# Reading an Interface One Edit at a Time: An Antibody Fv on a SelT/SelW/SelH Family Protein

The target is a bacterial SelT/SelW/SelH family protein, possibly a single domain of it: MAARAAEDLFTEFKSGIESMKLIAAGGGRFEVVVDGNLIYSKAETGRHAEEGELVRLVAEATGMVPKSMEAVA

The starting antibody Fv, heavy chain then light chain: VH: EVQLVESGAEVKKPGSSVKVSCMASGGTFRRSTISWVRQAPGQGLEWMGGIIRARGTANYAQKFQGRVTITADASTSTVYMELSSLRSEDTAVYYCARAMVLIRGSRIHYGLDVWGQGTTVTVSS VL: QSALTQPASLSGSPGQSITISCSGSSSDVGGGYGVSWYQQHPGKAPKLIIYDVSKRPSGVSDRLSGSKSGTTASLTISGLQAEDEADYYCSSHAGPLNIVFGGGTKLTVL

This is the structural model for those sequences.
Amino acid sequence: MAARAAEDLFTEFKSGIESMKLIAAGGGRFEVVVDGNLIYSKAETGRHAEEGELVRLVAEATGMVPKSMEAVA
Amino acid sequence: EVQLVESGAEVKKPGSSVKVSCMASGGTFRRSTISWVRQAPGQGLEWMGGIIRARGTANYAQKFQGRVTITADASTSTVYMELSSLRSEDTAVYYCARAMVLIRGSRIHYGLDVWGQGTTVTVSS
Amino acid sequence: QSALTQPASLSGSPGQSITISCSGSSSDVGGGYGVSWYQQHPGKAPKLIIYDVSKRPSGVSDRLSGSKSGTTASLTISGLQAEDEADYYCSSHAGPLNIVFGGGTKLTVL
């Protein structure tokens, strides 16, 4: 779970991310912090992150455009 | 607090080029998407183009294709807009603006949430 | 080639509500792209007041609201005040990183 989240975020943002903290602790805790911002907390949503959700949340929090969405129409 | 500071006013002759800079202070500006918008005296806002700074990808409005180049310095928080083959109708205030990113399905839409103070470019003989 | 159409001017009296329209194509205004609104006072840079059709940035008064129906987006200003006298622009997208502005509306508060 944490490894997939890290892979997805680095695939889409690469060097654009300055820091990432993934907390996967006992009691089913899962939190994602990017550049010091809390991006996702399982305790707050009560569920696992959905496909593409973490990428969207990082993009909206940082103003970065995901690599997969940079295509010119 | 992100702030955008543009280079000073320019007076240019027809046929020349102008290069306006946009420097950010604060925040994570170096990875943000930057747009350039101009406004001729007494006229409305006109989008010229934009750049995704992290990847150096630029896109331009059709009207300006071939005349405008938008670049970013990889080592600084500075974006440049160069407009060539200047004409009197290019007399305008040129703004840079940071775009906030909103993802809706497979699409991105942008709101320009931080603006520079504007750079006046006057083209006259 | 999308064109966003706004009335050139509108006026209202203090305390009234006014609505500024922004009409576009079904692919952009009526589609999946959001609409943004900007307020510009004389000699100043534009300020984002509405994004994603109806959302307000932090610090923007709740007297300002946005909506859309079909291919028309609307900005409503309730309880008009003198400081609302400004130019207003809508914007939408013609594609990724390809922004289109409306022609602008001059709002006068009498």
């Amino acid at each position: 779970m944490a490894a997939r989240a890290a892979e997805d975020l680095f695939t889409e943002f690469k060097s654009g991310i300055e820091s990432m903290k993934l907390i996967a602790a006992g009691g089913g805790r899962f939190e994602v912090v990017v550049d010091g911002n809390l991006i996702y907390s399982k305790a707050e949503t009560g569920r696992h992150a959905e496909e593409g959700e973490l990428v969207r949340l990082v993009a909206e929090a940082t103003g970065m455009v995901p690599k997969s969405m940079e295509a010119v129409a | 607090e992100v702030q955008l500071v543009e280079s000073g006013a320019e007076v240019k002759k027809p046929g020349s080029s102008v290069k306006v800079s946009c420097m950010a202070s604060g925040g994570t500006f170096r990875r943000s998407t930057i747009s350039w918008v101009r406004q001729a005296p007494g006229q409305g806002l006109e989008w010229m183009g934009g750049i995704i700074r992290a990847r150096g990808t630029a896109n331009y409005a059709q009207k300006f294709q071939g005349r405008v180049t938008i670049t970013a310095d990889a080592s600084t928080s500075t974006v440049y807009m160069e407009l060539s083959s200047l004409r009197s109708e290019d007399t305008a205030v040129y703004y840079c603006a940071r775009a906030m990113v909103l993802i809706r399905g497979s699409r991105i839409h942008y709101g320009l949430d931080v603006w520079g103070q504007g750079t006046t470019v006057t083209v006259s003989s | 080639q999308s064109a966003l159409t706004q009335p050139a001017s509108l006026s209202g009296s203090p305390g009234q509500s006014i609505t500024i329209s922004c009409s576009g194509s079904s692919s952009d205004v009526g589609g999946g792209y959001g609409v943004s609104w900007y307020q510009q006072h004389p000699g100043k840079a534009p300020k984002l007041i509405i994004y994603d059709v109806s959302k307000r940035p932090s610090g923007v008064s709740d007297r300002l609201s946005g909506s859309k129906s079909g291919t028309t987006a609307s900005l409503t200003i309730s309880g008009l005040q003198a400081e609302d006298e400004a130019d207003y622009y809508c914007s939408s997208h013609a594609g990724p990183l390809n922004i289109v502005f409306g022609g602008g509306t001059k709002l006068t508060v009498l």

Every structure and every outcome below was computed by a model, and none has been tested in the laboratory. Residues are numbered sequentially along each chain as shown.

## The tip of CDR-H3 and position 55 of CDR-H2

The first design carried heavy p.Val101Ile, in CDR-H3. Put simply, the edit was predicted to make this binder stick to the target just as before, so the starting antibody remained the incumbent. Val101 had packed against the target's Gly63; Ile101 kept that contact and also reached Ala59. The likely reason for so small an effect is that one extra carbon adds only a little nonpolar surface.

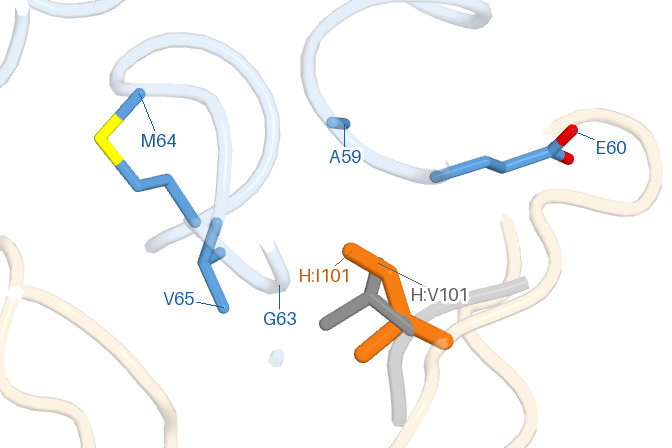
Heavy p.Val101Ile, with the old side chain in gray, the new one in orange and target residues including Ala59 and Gly63 in blue. The close-ups each come from a single predicted structure, whose polar contacts are dashed; the text counts only contacts that most of the models share.

The next design took heavy p.Ile103Trp, two residues along the same loop. It would seem from the prediction that this edit left affinity for the target lower, and the incumbent stayed. Ile103 had packed on the target's Arg56, Pro66 and Met69, while its backbone hydrogen-bonded to Glu60. With Trp103 the model could not settle on a trustworthy placement, so no new contacts can be read. Tryptophan's bulk may simply have been too much for a site that held isoleucine.

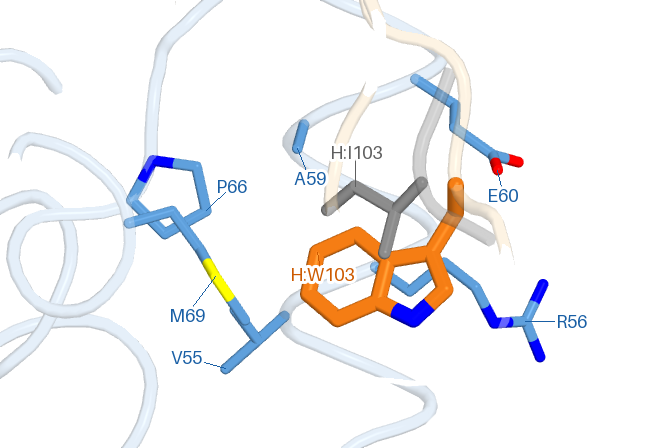
Heavy p.Ile103Trp beside the target's Arg56, Ala59, Glu60, Pro66 and Met69.

Heavy p.Arg55Tyr moved attention to CDR-H2. Summary for p.Arg55Tyr: a predicted setback, with the incumbent unchanged. Arg55 had formed a salt bridge with the target's Glu70, packed on Lys67 and Glu70, and used its side chain to hydrogen-bond to the backbone of Glu12. Tyrosine carries no positive charge, so the salt bridge could not survive, which may account for the loss. The variant's own pose was too uncertain to show what replaced it.

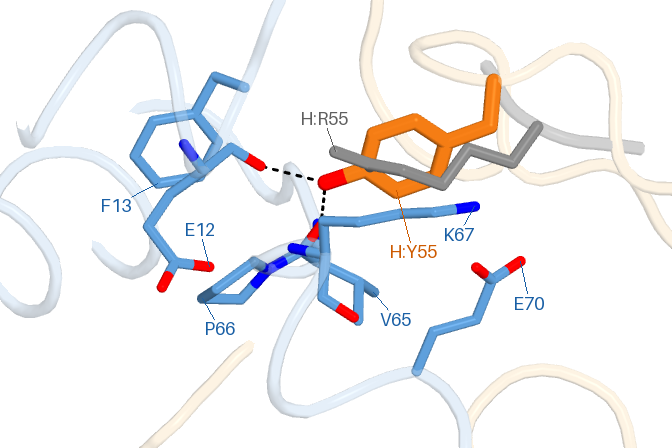
Heavy p.Arg55Tyr near the target's Glu12, Phe13, Lys67 and Glu70.

## The middle of CDR-H3

Heavy p.Leu102Ser swapped a greasy side chain for a small polar one. Note: the edit was expected to strengthen the complex with the target, and its design became the incumbent. Leu102 had only grazed the target's Glu60, and Ser102 did the same, so the contacts do not explain the gain. A polar residue may be more at ease than leucine beside an acidic one, but that is only an inference.

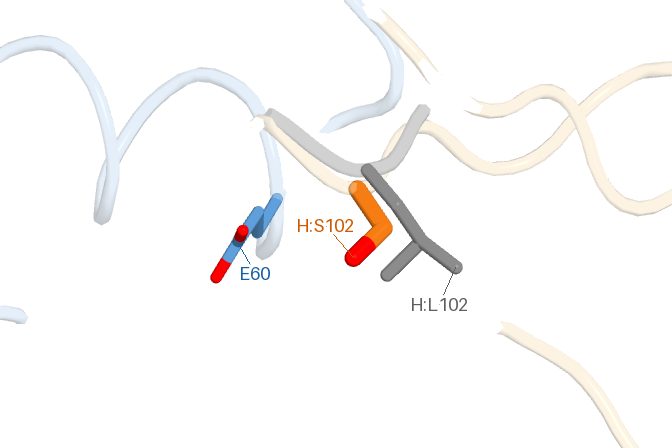
Heavy p.Leu102Ser beside the target's Glu60.

On that background came heavy p.Arg107Gly, further along CDR-H3. In silico, the variant's affinity declined sharply relative to the incumbent, which was kept. Arg107 had made only slight contact with the target's Met69, too little to account for a large loss. The glycine variant had no reliable pose either. Glycine does make a backbone more flexible, and a less settled loop is one possible cause.

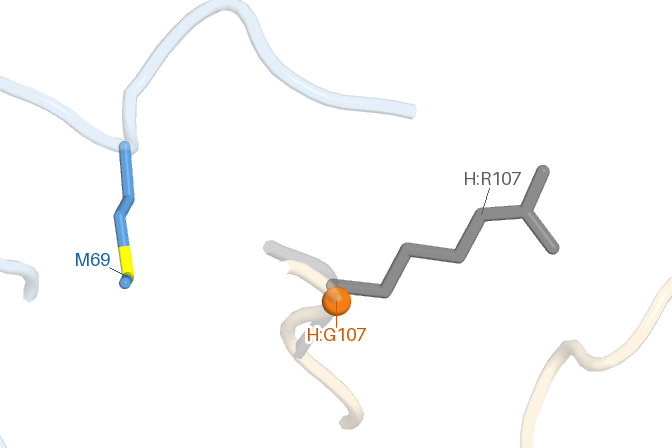
Heavy p.Arg107Gly beside the target's Met69.

## CDR-H2 against the target's Val65 and Glu70

Heavy p.Ala54Leu enlarged a small side chain next to Arg55. For this binder, the edit was predicted to help binding, and the design carrying it became the incumbent. Ala54 had brushed the target's Glu70; Leu54 instead lay lightly against Phe13, Gly16, Met64 and Val65. Elsewhere, heavy Thr57 gained a hydrogen bond to Glu70 and heavy Tyr110 came to pack on Val65. A larger nonpolar side chain plausibly suits a neighborhood containing phenylalanine, methionine and valine.

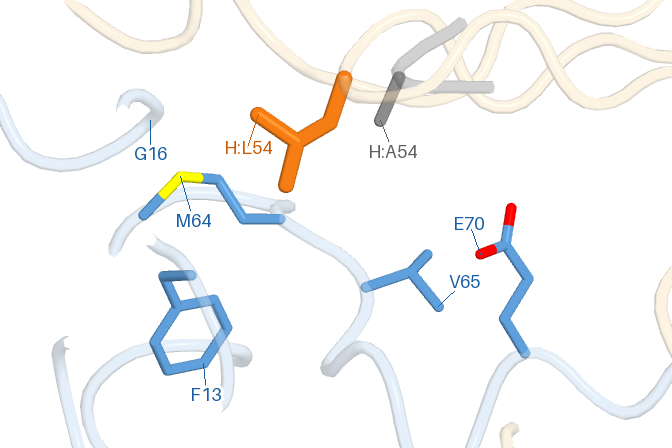
Heavy p.Ala54Leu among the target's Phe13, Gly16, Met64, Val65 and Glu70.

Heavy p.Ile52Leu exchanged one nonpolar residue for another of equal size. Put simply, it was predicted to make this binder stick to the target less tightly, and the incumbent held. Ile52 had packed on the target's Val65 and Glu70, and Leu52 kept both contacts. What disappeared was the packing of heavy Tyr110 on Val65. The difference in side-chain shape may have disturbed that neighbor, though the contacts at position 52 itself give no reason.

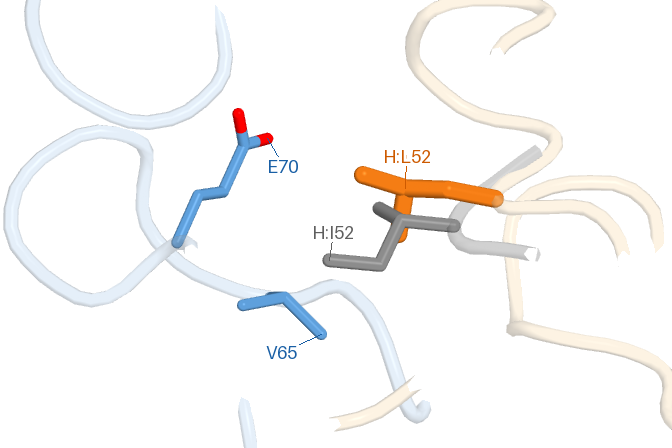
Heavy p.Ile52Leu beside the target's Val65 and Glu70.

The same position was then given an aromatic residue, heavy p.Ile52Tyr. It would seem, on the model's evidence, that this edit left affinity for the target where it was; the incumbent did not change. Tyr52 kept the packing on Val65 and Glu70, added packing on the target's Ala71, and hydrogen-bonded through its side chain to Ala71's backbone. Heavy Thr57, however, lost its hydrogen bond to Glu70. The gain and the loss may roughly have cancelled.

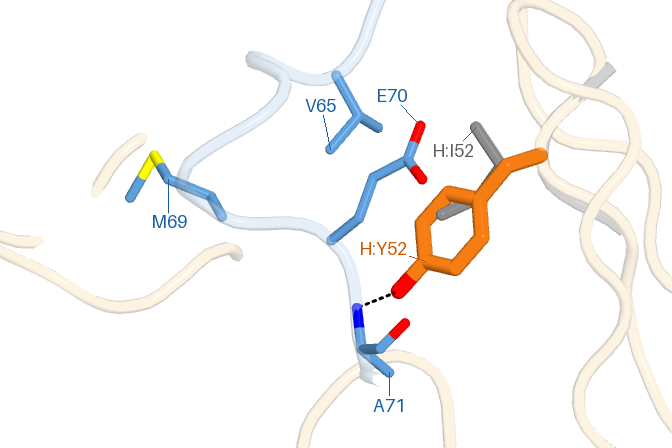
Heavy p.Ile52Tyr beside the target's Val65, Met69, Glu70 and Ala71.

## Ile103 and its neighbor in CDR-H3

Heavy p.Ile103Asp put a negative charge where isoleucine had been. Summary for p.Ile103Asp: a large predicted setback, leaving the incumbent in place. In the incumbent, Ile103 packed on the target's Arg56, Ala59 and Met69, with its backbone still hydrogen-bonded to Glu60. Aspartate gives up the nonpolar surface and brings a negative charge close to Glu60, a plausible source of the loss. No dependable pose emerged to show where Asp103 would go.

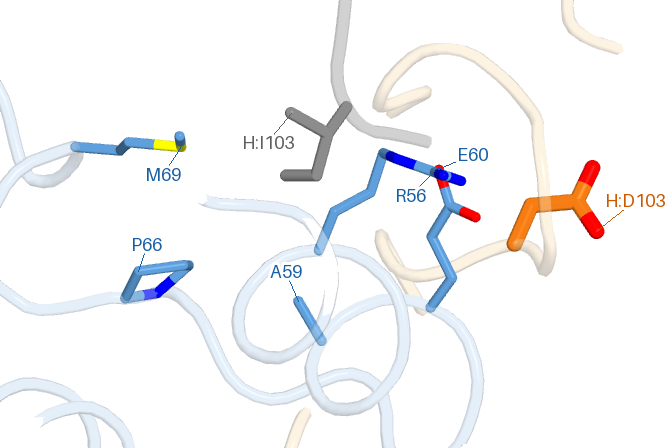
Heavy p.Ile103Asp, laid onto the earlier design's pose, near the target's Arg56, Ala59, Glu60 and Met69.

Heavy p.Ser102Lys tried a positive charge next door. Note: the edit was expected to weaken the complex with the target, so Ser102 stayed in the incumbent. Ser102 had merely skimmed Glu60, whereas Lys102 packed on it, as opposite charges would suggest. Yet heavy Ile52 and heavy Ile108 both lost their packing on the target's Val65. The new contact may have cost more in nonpolar packing than it returned.

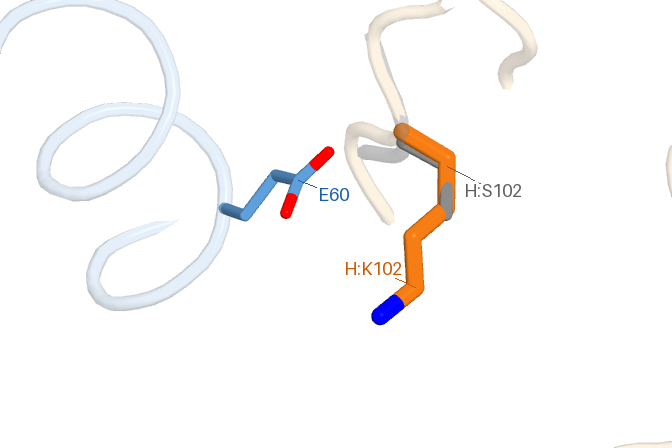
Heavy p.Ser102Lys beside the target's Glu60.

## Positions 55 and 58 of CDR-H2

Heavy p.Arg55Trp returned to the arginine of CDR-H2. In silico, the variant's affinity improved over the incumbent, and it took that place. Arg55 had packed on the target's Lys67 and Glu70, held a salt bridge with Glu70, and hydrogen-bonded to Val65's backbone. Trp55 gave up the salt bridge but kept the packing and the hydrogen bond, and spread onto Phe13 and Lys14. Heavy Arg31 also gained packing on Gly16 and a side-chain hydrogen bond to its backbone. The broad aromatic surface probably made up for the lost charge pair.

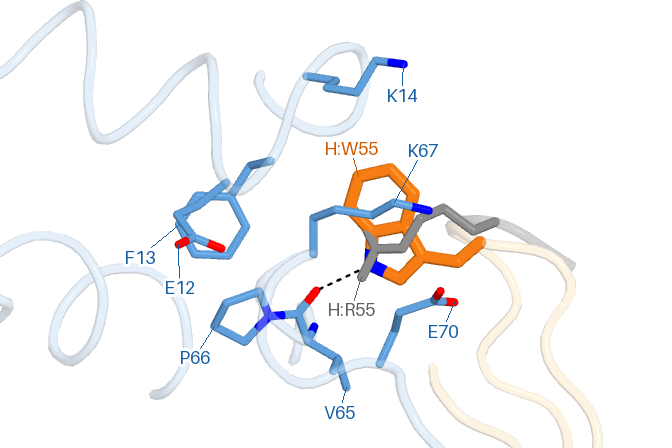
Heavy p.Arg55Trp among the target's Phe13, Lys14, Val65, Lys67 and Glu70.

Heavy p.Ala58Thr lay a few residues further on. For this binder, the edit was predicted to be binding-neutral, and the incumbent was retained. Ala58 had only a passing contact with the target's Val72, and Thr58 had no lasting one. Heavy Arg31 lost its packing on Gly16, without visible cost in the prediction. A position with so little contact probably has little to lose.

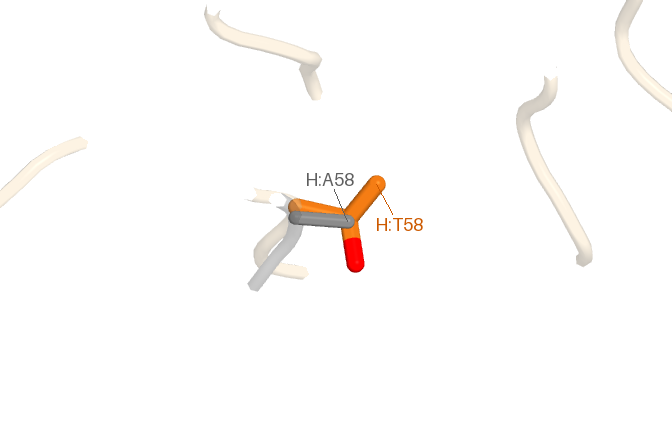
Heavy p.Ala58Thr, with no target residue close enough to be drawn.

## Both heavy loops revisited

Heavy p.Ile103Glu tested the longer acidic residue. Put simply, it was predicted to make this binder stick to the target much less tightly, and Ile103 was kept. The contacts at stake were again packing on the target's Arg56, Ala59 and Met69, plus the backbone hydrogen bond to Glu60. As with aspartate, a negative charge near Glu60 in place of nonpolar surface is the likely problem, but the model offered no firm pose to confirm it.

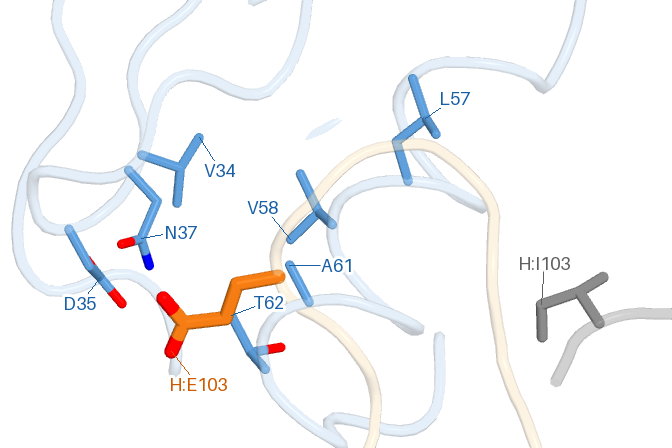
Heavy p.Ile103Glu, laid onto the earlier design's pose, with the target's Val34, Asp35, Leu57 and Thr62 among the residues drawn.

Heavy p.Trp55Leu kept position 55 nonpolar but removed the aromatic ring. It would seem from the computed result that this edit left affinity for the target much lower, so Trp55 remained. The tryptophan had packed on Phe13, Lys14, Lys67 and Glu70 and hydrogen-bonded to Val65's backbone. Leucine is smaller and its side chain cannot hydrogen-bond, which may explain the drop. Its pose was not resolved with any confidence.

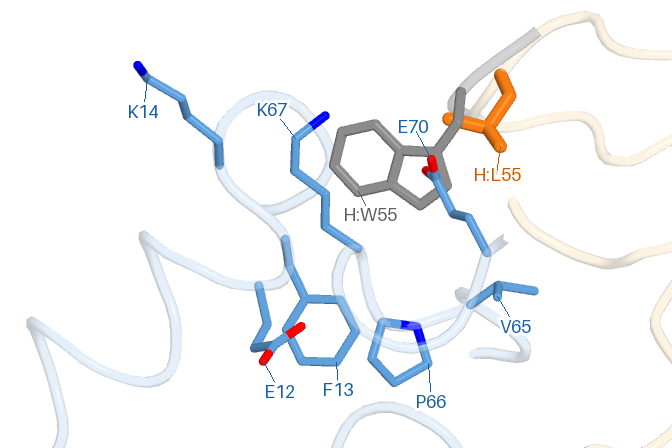
Heavy p.Trp55Leu near the target's Phe13, Lys14, Val65, Lys67 and Glu70.

Heavy p.Ile52Lys placed a charge at position 52. Summary for p.Ile52Lys: a large predicted setback, and the incumbent stood. Lys52 still packed on Val65 and hydrogen-bonded to Glu70's backbone, but the packing on Glu70 went. Heavy Arg31 lost its salt bridge with the target's Asp35 and its hydrogen bond to Gly16, and heavy Trp55 came off Phe13. Heavy Phe29 gained packing on Thr62. A charged side chain probably fits poorly against Val65.

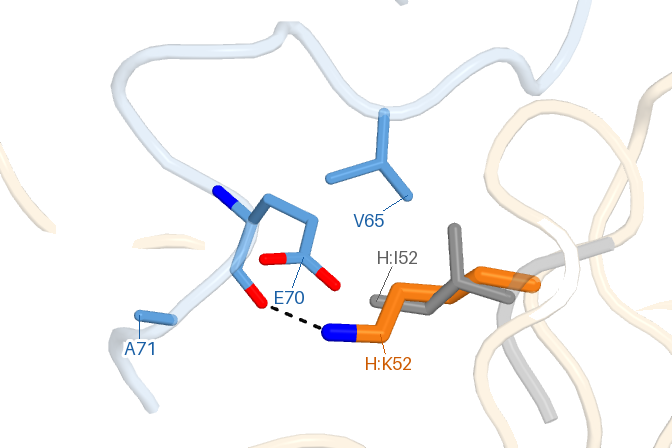
Heavy p.Ile52Lys beside the target's Val65, Glu70 and Ala71.

Heavy p.Arg107Gly was then made again, now alongside Leu54 and Trp55. Note: here the edit was expected to leave the complex with the target unchanged, and the incumbent was not replaced. Gly107 touched Met69 as slightly as Arg107 had. Heavy Arg31 lost its packing on Gly16, and light Pro96 lost its packing on the target's Ala73. The contacts do not explain why the same edit was so costly earlier; the altered background may have made the loop more tolerant.

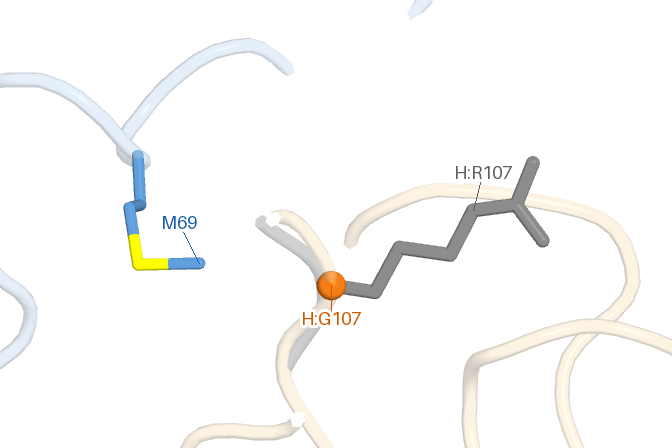
Heavy p.Arg107Gly, in the later background, beside the target's Met69.

## The best design and what this target wants from a binder

The overall best design carried heavy p.Leu102Ser, p.Ala54Leu and p.Arg55Trp, and was predicted to bind far better than the start, with moderate confidence in its interface: VH: EVQLVESGAEVKKPGSSVKVSCMASGGTFRRSTISWVRQAPGQGLEWMGGIIRLWGTANYAQKFQGRVTITADASTSTVYMELSSLRSEDTAVYYCARAMVSIRGSRIHYGLDVWGQGTTVTVSS VL: QSALTQPASLSGSPGQSITISCSGSSSDVGGGYGVSWYQQHPGKAPKLIIYDVSKRPSGVSDRLSGSKSGTTASLTISGLQAEDEADYYCSSHAGPLNIVFGGGTKLTVL

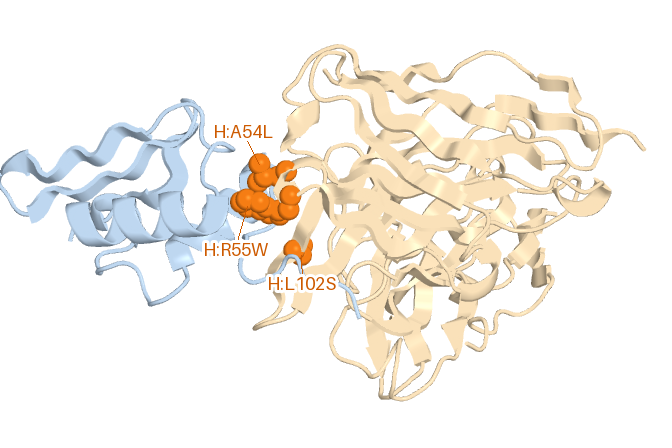
The whole final complex, with the target in pale blue, the binder in pale orange and the side chains that differ from the start as orange spheres.

The predictions favor a broad aromatic residue at heavy 55, lying over Phe13, Lys14, Lys67 and Glu70. Tryptophan did better than arginine there, while leucine did much worse than tryptophan. Tyrosine failed against arginine, but on an earlier background, so being aromatic may not be enough. Beside it, leucine at heavy 54 was favored over alanine, near Met64 and Val65.

Heavy 52 is predicted to want an uncharged side chain against Val65 and Glu70: isoleucine and tyrosine were equivalent, leucine was weaker and lysine much weaker. Heavy 103 favors isoleucine against Arg56, Ala59 and Met69. Tryptophan was worse, and acidic residues, which sit near Glu60, are the clearest thing to avoid.

At heavy 102, small and polar serine was preferred to both leucine and lysine. Heavy 101 and 58 tolerated the single changes tried, and heavy 107 depended on its background. Heavy Arg31, Thr57, Ile108 and Tyr110, with light Pro96 and Leu97, also touch the target in the final model, but none was varied, so their importance remains an inference from contacts alone.